# Editing a nanobody against Sjögren's syndrome scleroderma autoantigen 1

The target was Sjögren's syndrome scleroderma autoantigen 1 from the TACK group of archaea, and the sequence may represent one domain of it.

Target: MRIFVSREKDEAIRMKRMVDLLRSGATMLADVCPICNSPLFKLKSGEIFCPGCEKRVIFVKEGEDITKITQIQAISELTSTASQKIMELTNMAKFESDLDRLYEIGRCVLTWLEIFERVRKMQA

Starting nanobody (VHH): QVQLQESGGGLVQPGGSLRLSCAASGSTSNINAMGWYRQVPGKERELVATIFRRDYPFFADSARGRFTISRGNAKNTVYLQMNNLKPEDTAVYYCWSLESTGSIEETWGQGTQVTVSS

In silico complex, binder last:
């Protein structure tokens, strides 16, 4: 099921965030977010922030900030996928009575649990 | 110091169009954003459209699809093209700019009346 969010409301909200960032003394960078294409802002604290994704960017060398944003987004998406696959596999196991199939489901669960733990540690 | 001069307001019938202009002068190299607010009597000014550095335009929900914001060739003039105007668009329209010179400053134009008469 797709949650509908009006594009006009999202744009108006981003506009207000960008204005507020400038009012607070943030600097609009030439770089854009590779995920949502919003202009990036350097805060007074030195942190880089994406007003479209609403995420702080970990400081790295110039240019690497863009790569880090992409990595953070990819890790976040993988975490969500792993959680979803674990739930799906658990439900499959609940209704499965063939022992060979149960074994294979169990192996998949272990694989996704390992993925989930690794990406969760990366987000901490 | 930035000074803003608006023009282009007036009376128009519903469904009509107007083009507002805002000319900035003074220390324009420090402008980070320019845009338009509007104010209906008795209400607070509301942001209508903003154009940021590198010509990124953004719009309020009420303006999207009907209005366009752009810069002139010299980058010191901002235009608000308003199409398919409705009576609820009647307001005083203010050009606005946000500057960084050593502190954060905001500059407002005097305002131009837009009246959409049914």
């Amino acid at each position: 099921m797709r949650i509908f969010v009006s594009r006009e409301k999202d744009e108006a909200i981003r506009m207000k965030r960008m204005v507020d960032l400038l009012r607070s003394g943030a600097t609009m960078l030439a770089d854009v977010c590779p995920i949502c294409n919003s202009p990036l802002f350097k805060l007074k604290s030195g942190e880089i922030f994406c007003p479209g994704c609403e995420k702080r960017v970990i400081f790295v060398k110039e240019g690497e900030d863009i790569t880090k944003i992409t990595q953070i987004q990819a890790i976040s998406e993988l975490t969500s996928t792993a959680s979803q696959k674990i739930m799906e596999l658990t439900n499959m196991a609940k209704f499965e009575s063939d022992l060979d199939r149960l074994y294979e489901i169990g192996r998949c669960v272990l694989t996704w649990l390992e993925i989930f733990e690794r990406v969760r540690k990366m987000q901490a | 110091q930035v000074q803003l001069q608006e023009s282009g307001g007036g009376l128009v019938q519903p469904g009509g169009s107007l083009r507002l202009s805002c000319a900035a002068s003074g220390s324009t190299s420090n402008i980070n954003a320019m845009g338009w607010y509007r104010q209906v009597p008795g209400k607070e000014r509301e942001l209508v459209a903003t154009i940021f550095r590198r010509d990124y335009p953004f719009f309020a929900d009420s303006a999207r699809g009907r209005f366009t914001i752009s810069r002139g060739n010299a980058k010191n003039t901002v235009y608000l093209q308003m199409n398919n105007l409705k009576p609820e668009d009647t307001a005083v329209y203010y050009c606005w700019s946000l500057e960084s010179t050593g502190s954060i400053e905001e500059t407002w134009g005097q305002g131009t009346q837009v009246t959409v008469s049914s």

The site ran along a helical stretch of the target, from E8 to R23, and onto nearby loops. Its middle was hydrophobic, formed by helical M15, M18, V19 and L22 and loop residues M28, A30 and P39. Acidic E8 and E11 lay toward one end of the helical stretch, and basic R23 at the other.

The starting binder met this surface mainly through its CDR2 and CDR3 loops, with further contacts from CDR1 and the framework. Residues are numbered sequentially along each chain, not by an antibody scheme. Every edit was made in the binder, on the best design so far, called the baseline. All effects on binding described here, like the structures behind them, were predicted by computer and not measured.

## Round 1: N30->G

N30->G, in CDR1, was predicted to strengthen binding. Neither the asparagine nor the glycine made lasting contact with the target, so the contacts did not explain the gain. Glycine allows unusual backbone angles and may have eased the loop's shape. The edit entered the baseline.

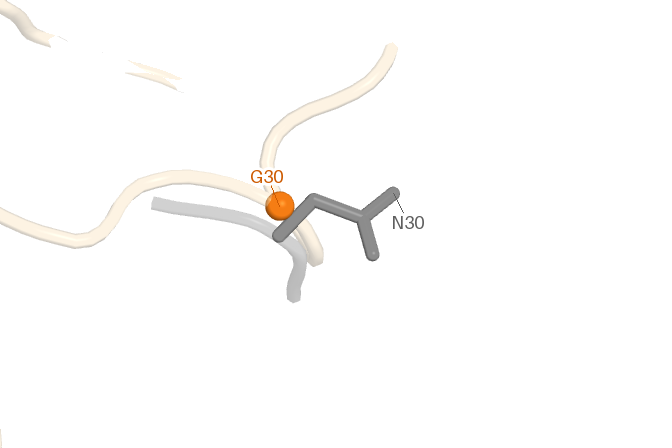
N30->G, with no target residue near enough to draw; close-ups show old side chains in gray, new ones in orange and target residues in blue. Dashes in these pictures mark polar contacts in a single prediction; the text counts only contacts that most of the models share.

## Round 2: R54->V + F58->I

Predicted affinity fell with the CDR2 pair R54->V + F58->I. V54 kept the arginine's contacts with target M28 and A30 and added P39. F58 had rested against target E11, R14, M15 and M18, whereas I58 reached only E11 and M15.

The binder also shifted. Its R53 gained a hydrogen bond to the backbone of target M28, and its Y56 reached target M18 and S38, but its Y37, L47 and F52 lost contacts with target R23, M15 and V19, respectively. That exchange may have been unfavorable, though neither edit could be blamed alone. The baseline stood.

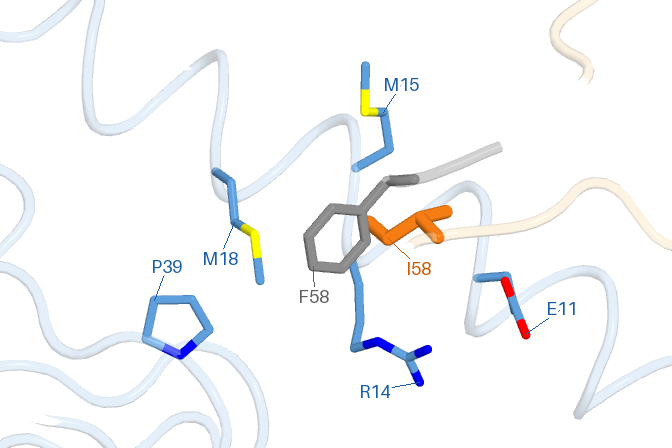
F58->I beside target E11, R14, M15, M18 and P39.

## Round 3: F52->I + Y56->R

The variant carrying F52->I + Y56->R was predicted to bind far more weakly. In CDR2, F52 had covered target M18, V19, L22 and M28, while Y56 lay against target M28 and P39. The variant could not be placed reliably, so its contacts were unknown. Exchanging two broad rings for a smaller branched group and a charge probably suited this greasy patch poorly. Both edits were dropped.

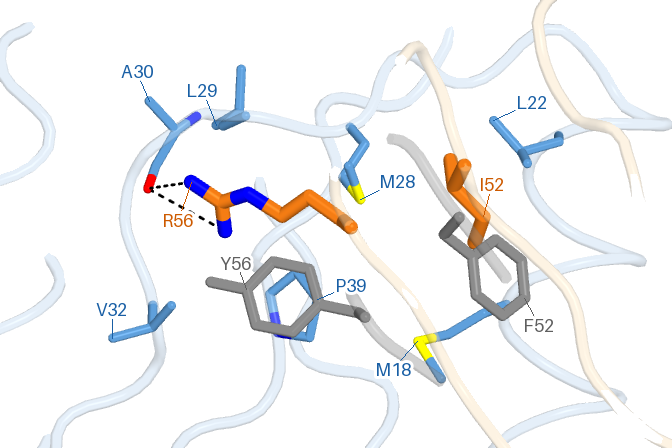
F52->I + Y56->R among target residues including M18, L22, M28 and P39.

## Round 4: T50->N + E106->I

T50->N + E106->I underperformed badly in silico. T50, in CDR2, had touched target M15, and E106, in CDR3, had formed a salt bridge with target R23. No dependable bound arrangement emerged. Asparagine put a more polar group near a methionine, and isoleucine removed the charge that paired with the arginine, so either could have done the harm. Neither was kept.

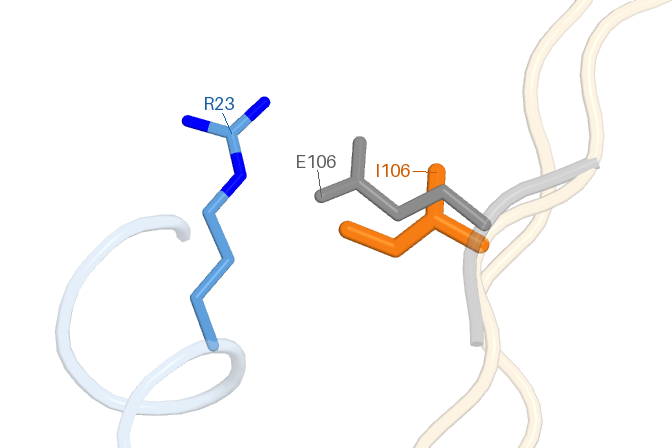
E106->I near target R23, with the variant superimposed on the earlier design's pose.

## Round 5: L98->P

With L98->P, in CDR3, predicted affinity fell sharply. The leucine had nestled against target L22 and R23, and the proline variant had no trustworthy placement. Proline restricts the backbone and lacks an amide hydrogen, so it may have distorted CDR3 as well as removing a hydrophobic contact. Leucine stayed.

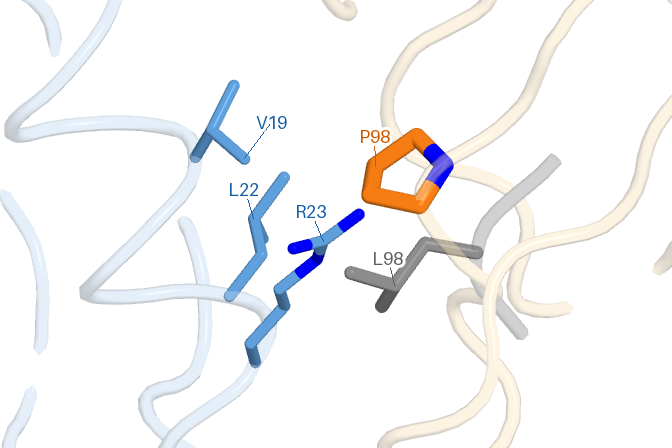
L98->P alongside target V19, L22 and R23.

## Round 6: F58->R

F58->R was predicted to weaken binding. Where the ring had leaned on target E11, R14, M15 and M18, the arginine only grazed E11 and M18. The neighboring binder residue F59 also lost its backbone hydrogen bond to target E11. An arginine might seem a natural partner for that glutamate, but no salt bridge appeared, and the target's nearby R14 and methionines may have disfavored a long, positive side chain. The edit was discarded.

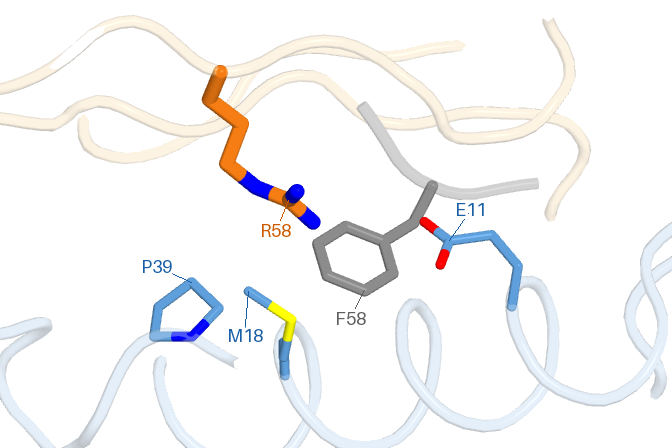
F58->R with target E11, M18 and P39, the old binder superimposed on the new pose.

## Round 7: F58->A

The F58->A variant was predicted to bind more tightly. Alanine retained only the contact with target M15, but binder Y56 now reached target M18, and binder S100 met target L22. A very small side chain may have let the surrounding residues settle more closely, which would also fit the poorer results with isoleucine and arginine here. The phenylalanine's many contacts had been a poor guide to its value. A58 joined G30 in the baseline.

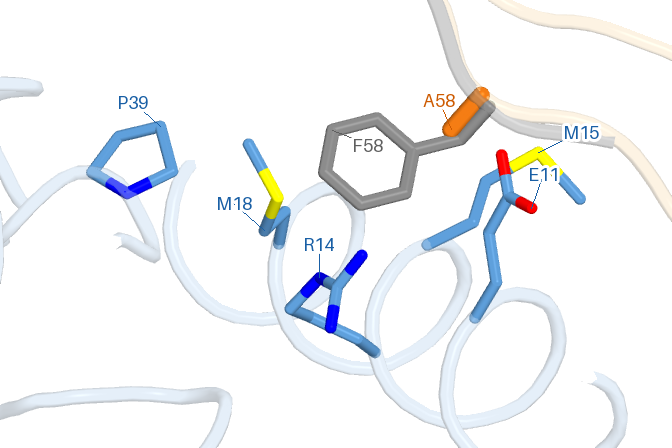
F58->A beside target E11, R14, M15, M18 and P39.

## Round 8: S29->F

S29->F left predicted affinity essentially unchanged. This CDR1 position had no persistent contact with the target as either serine or phenylalanine, so the added hydrophobic surface apparently found no partner. Serine was retained.

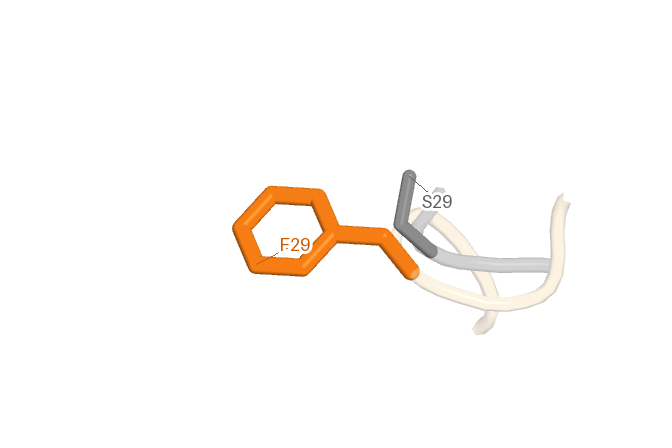
S29->F, with no target residue close enough to appear.

## Round 9: F52->Q

Predicted affinity was much lower with F52->Q. The ring had sat among target M18, V19, L22 and M28, and without it no convincing complex was obtained. Glutamine's flexible, polar side chain was probably a poor substitute in such nonpolar surroundings. Unlike round 3, this round isolated position 52 and showed that changing it alone could cause a large predicted loss. F52 remained.

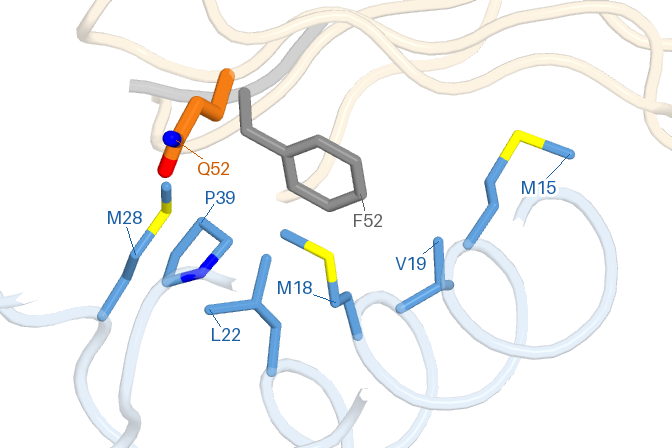
F52->Q amid target M15, M18, V19, L22, M28 and P39, with the variant overlaid on the earlier design's pose.

## Round 10: T101->G + I104->V

The CDR3 pair T101->G + I104->V performed about as well as the baseline in silico. Position 101 had no regular contact with the target before or after, and valine at 104 lay against target R23 as isoleucine had. The shorter hydrophobic group seemed sufficient there, but the pair offered no advantage and was not adopted.

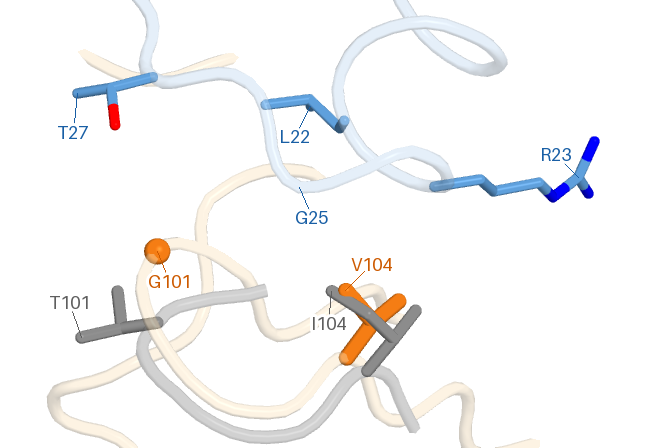
T101->G + I104->V with target L22, R23, G25 and T27.

## Round 11: N32->Q + R53->P

Predicted affinity rose with N32->Q + R53->P. In CDR1, Q32 only brushed target L22, against which N32 had packed, and binder S100 lost its contact with the same leucine. In CDR2, however, P53 sat against target M28, which R53 had scarcely reached, and binder R54 gained hydrogen bonds to the backbone of target M28 and L29.

Proline may have held CDR2 in a shape that presented R54 to the target loop, although neither edit was tested alone. Both were carried into the baseline.

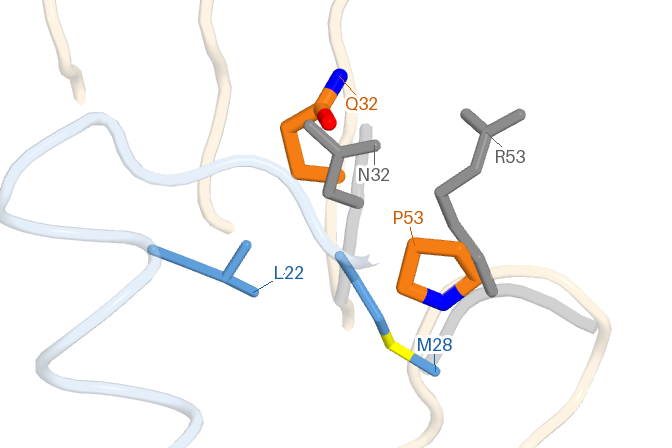
N32->Q + R53->P next to target L22 and M28.

## Round 12: R54->L + I104->W

R54->L + I104->W was predicted to weaken binding greatly. L54 still touched target A30, but its side chain could not hydrogen bond to the backbone of target M28 and L29. W104 spread beyond target R23 onto L22 and G25, while binder Y37 lost its hydrogen bond to that arginine and binder E106 no longer packed against it. The bulky ring may have crowded those partners. Added hydrophobic contact apparently did not repay the losses at the two locations, and both edits were rejected.

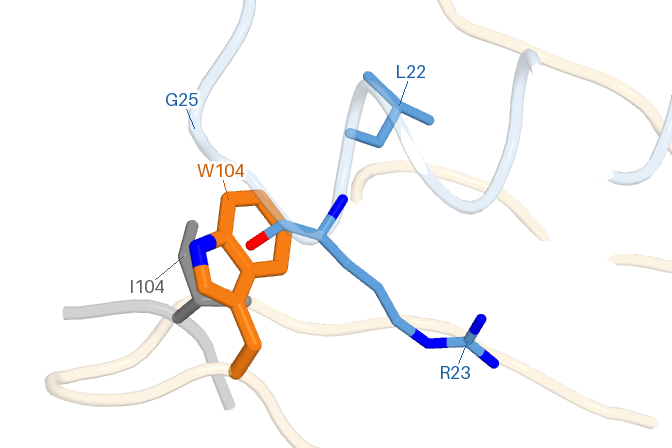
I104->W beside target L22, R23 and G25.

## Round 13: F59->E

With F59->E, at the end of CDR2, predicted affinity held roughly steady. By now F59 only skimmed target E11, A12 and M15, and glutamate made similarly faint contact with E11 and M15. Binder R64 lost its salt bridge to target E11, suggesting that neither this bridge nor the ring was critical. The baseline kept F59.

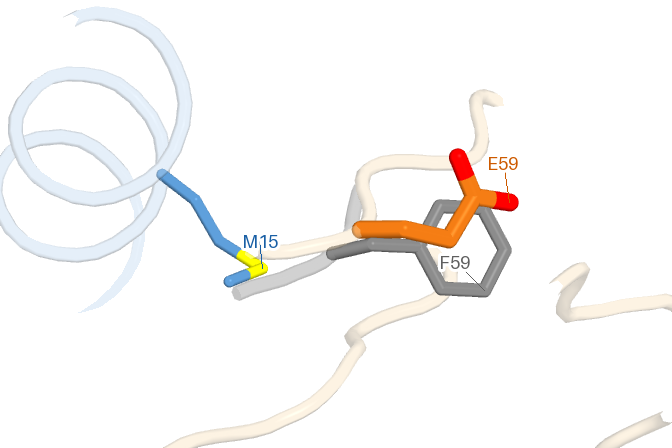
F59->E near target M15.

## Round 14: L98->V

The L98->V variant was predicted to bind about as tightly as the baseline. Valine kept the contact with target L22 and gave up the one with R23. Set beside round 5, this suggested that proline's penalty came from its backbone effects more than from its smaller size. Leucine was left in place.

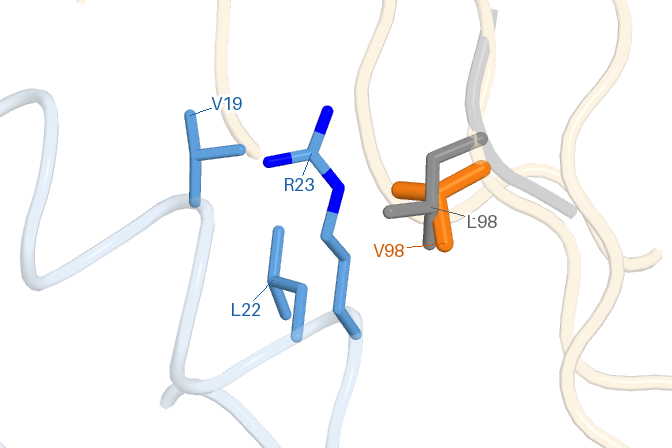
L98->V alongside target V19, L22 and R23.

## Round 15: Y56->S + I104->L

Predicted affinity fell steeply with Y56->S + I104->L. Y56 had spanned target M18, M28 and P39, and I104 had touched target R23. The variant's position on the target was too uncertain to read new contacts. Losing the large ring seemed the likelier cause, since position 104 had tolerated valine, but a contribution from leucine could not be excluded. The pair was set aside.

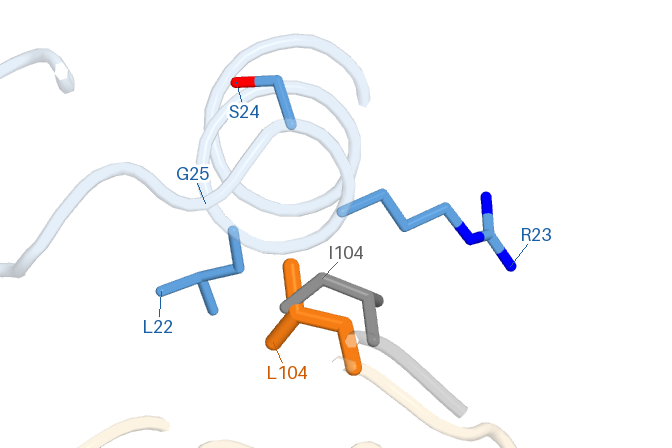
I104->L with target L22, R23, S24 and G25.

## Round 16: A33->K

A33->K, in CDR1, underperformed the baseline by a wide margin in silico. The alanine had made only glancing contact with target L22, and the lysine variant yielded no reliable binding geometry. A long, charged side chain probably found neither room nor a partner beside the hydrophobic helix face. A residue with little contact can still matter by being small, and alanine stayed.

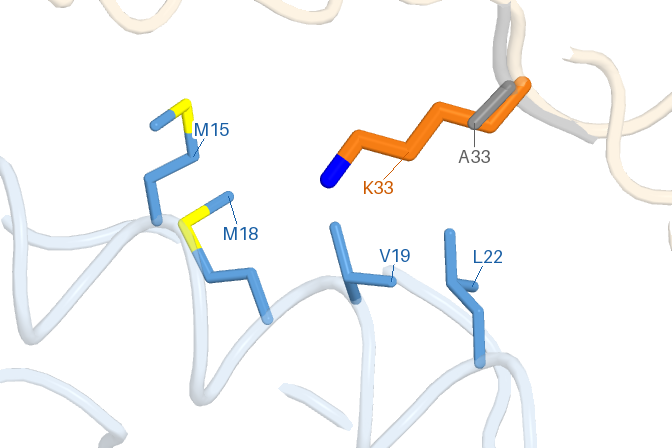
A33->K near target M15, M18, V19 and L22, with the variant placed on the earlier design's pose.

## Round 17: F52->R + P53->F

The F52->R + P53->F variant was predicted to bind much more weakly. F52 had contacted target M15, M18, V19, L22 and M28, and P53 had also rested on that last methionine. No credible placement remained after the edits. A charge at the hydrophobic center was a plausible cause, in line with round 9, and removing the proline may also have loosened CDR2. Neither edit was retained.

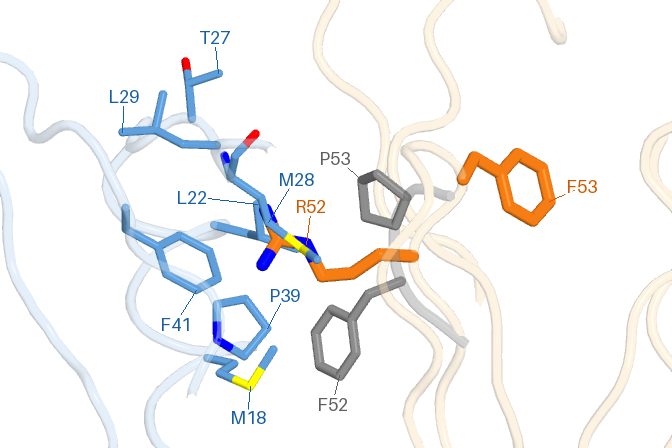
F52->R + P53->F among target residues including M18, L22, M28 and P39, with the variant overlaid on the earlier design's pose.

## The resulting design

The best design was the baseline established in round 11, carrying N30->G + N32->Q + R53->P + F58->A. Its predicted affinity was far higher than that of the starting nanobody, and its interface was modelled with moderate confidence.

Final nanobody: QVQLQESGGGLVQPGGSLRLSCAASGSTSGIQAMGWYRQVPGKERELVATIFPRDYPAFADSARGRFTISRGNAKNTVYLQMNNLKPEDTAVYYCWSLESTGSIEETWGQGTQVTVSS

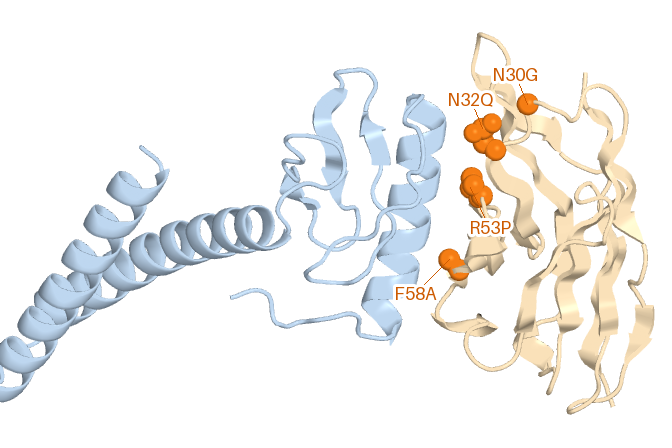
The whole final complex, with the target in pale blue, the binder in pale orange and side chains that differ from the start as orange spheres.

## What this target wants from a binder

The predictions favored aromatic cover from CDR2 over the target's hydrophobic patch. The evidence was clearest for binder F52, facing target M15, M18, V19, L22 and M28. Binder Y56 appeared to extend that cover to target P39, though it was only changed in paired edits. Around these rings, the predictions favored alanine at binder positions 33 and 58, and glycine at 30, away from the contacts. They also favored P53, introduced together with Q32, beside an R54 able to hydrogen bond to the target's loop backbone.

Near target L22 and R23, the favored designs had modest aliphatic side chains at binder positions 98 and 104. They also kept polar partners for target R23, with a hydrogen bond from binder Y37 and a salt bridge from binder E106, although neither was tested in isolation.

In the binder, the predictions argued against polar or charged residues at 52, lysine at 33, arginine at 58 and proline at 98. Less directly, they argued against losing the ring at 56 or adding bulk at 104. Overall, they favored an aromatic center with small neighbors and well-placed polar contacts at its edges.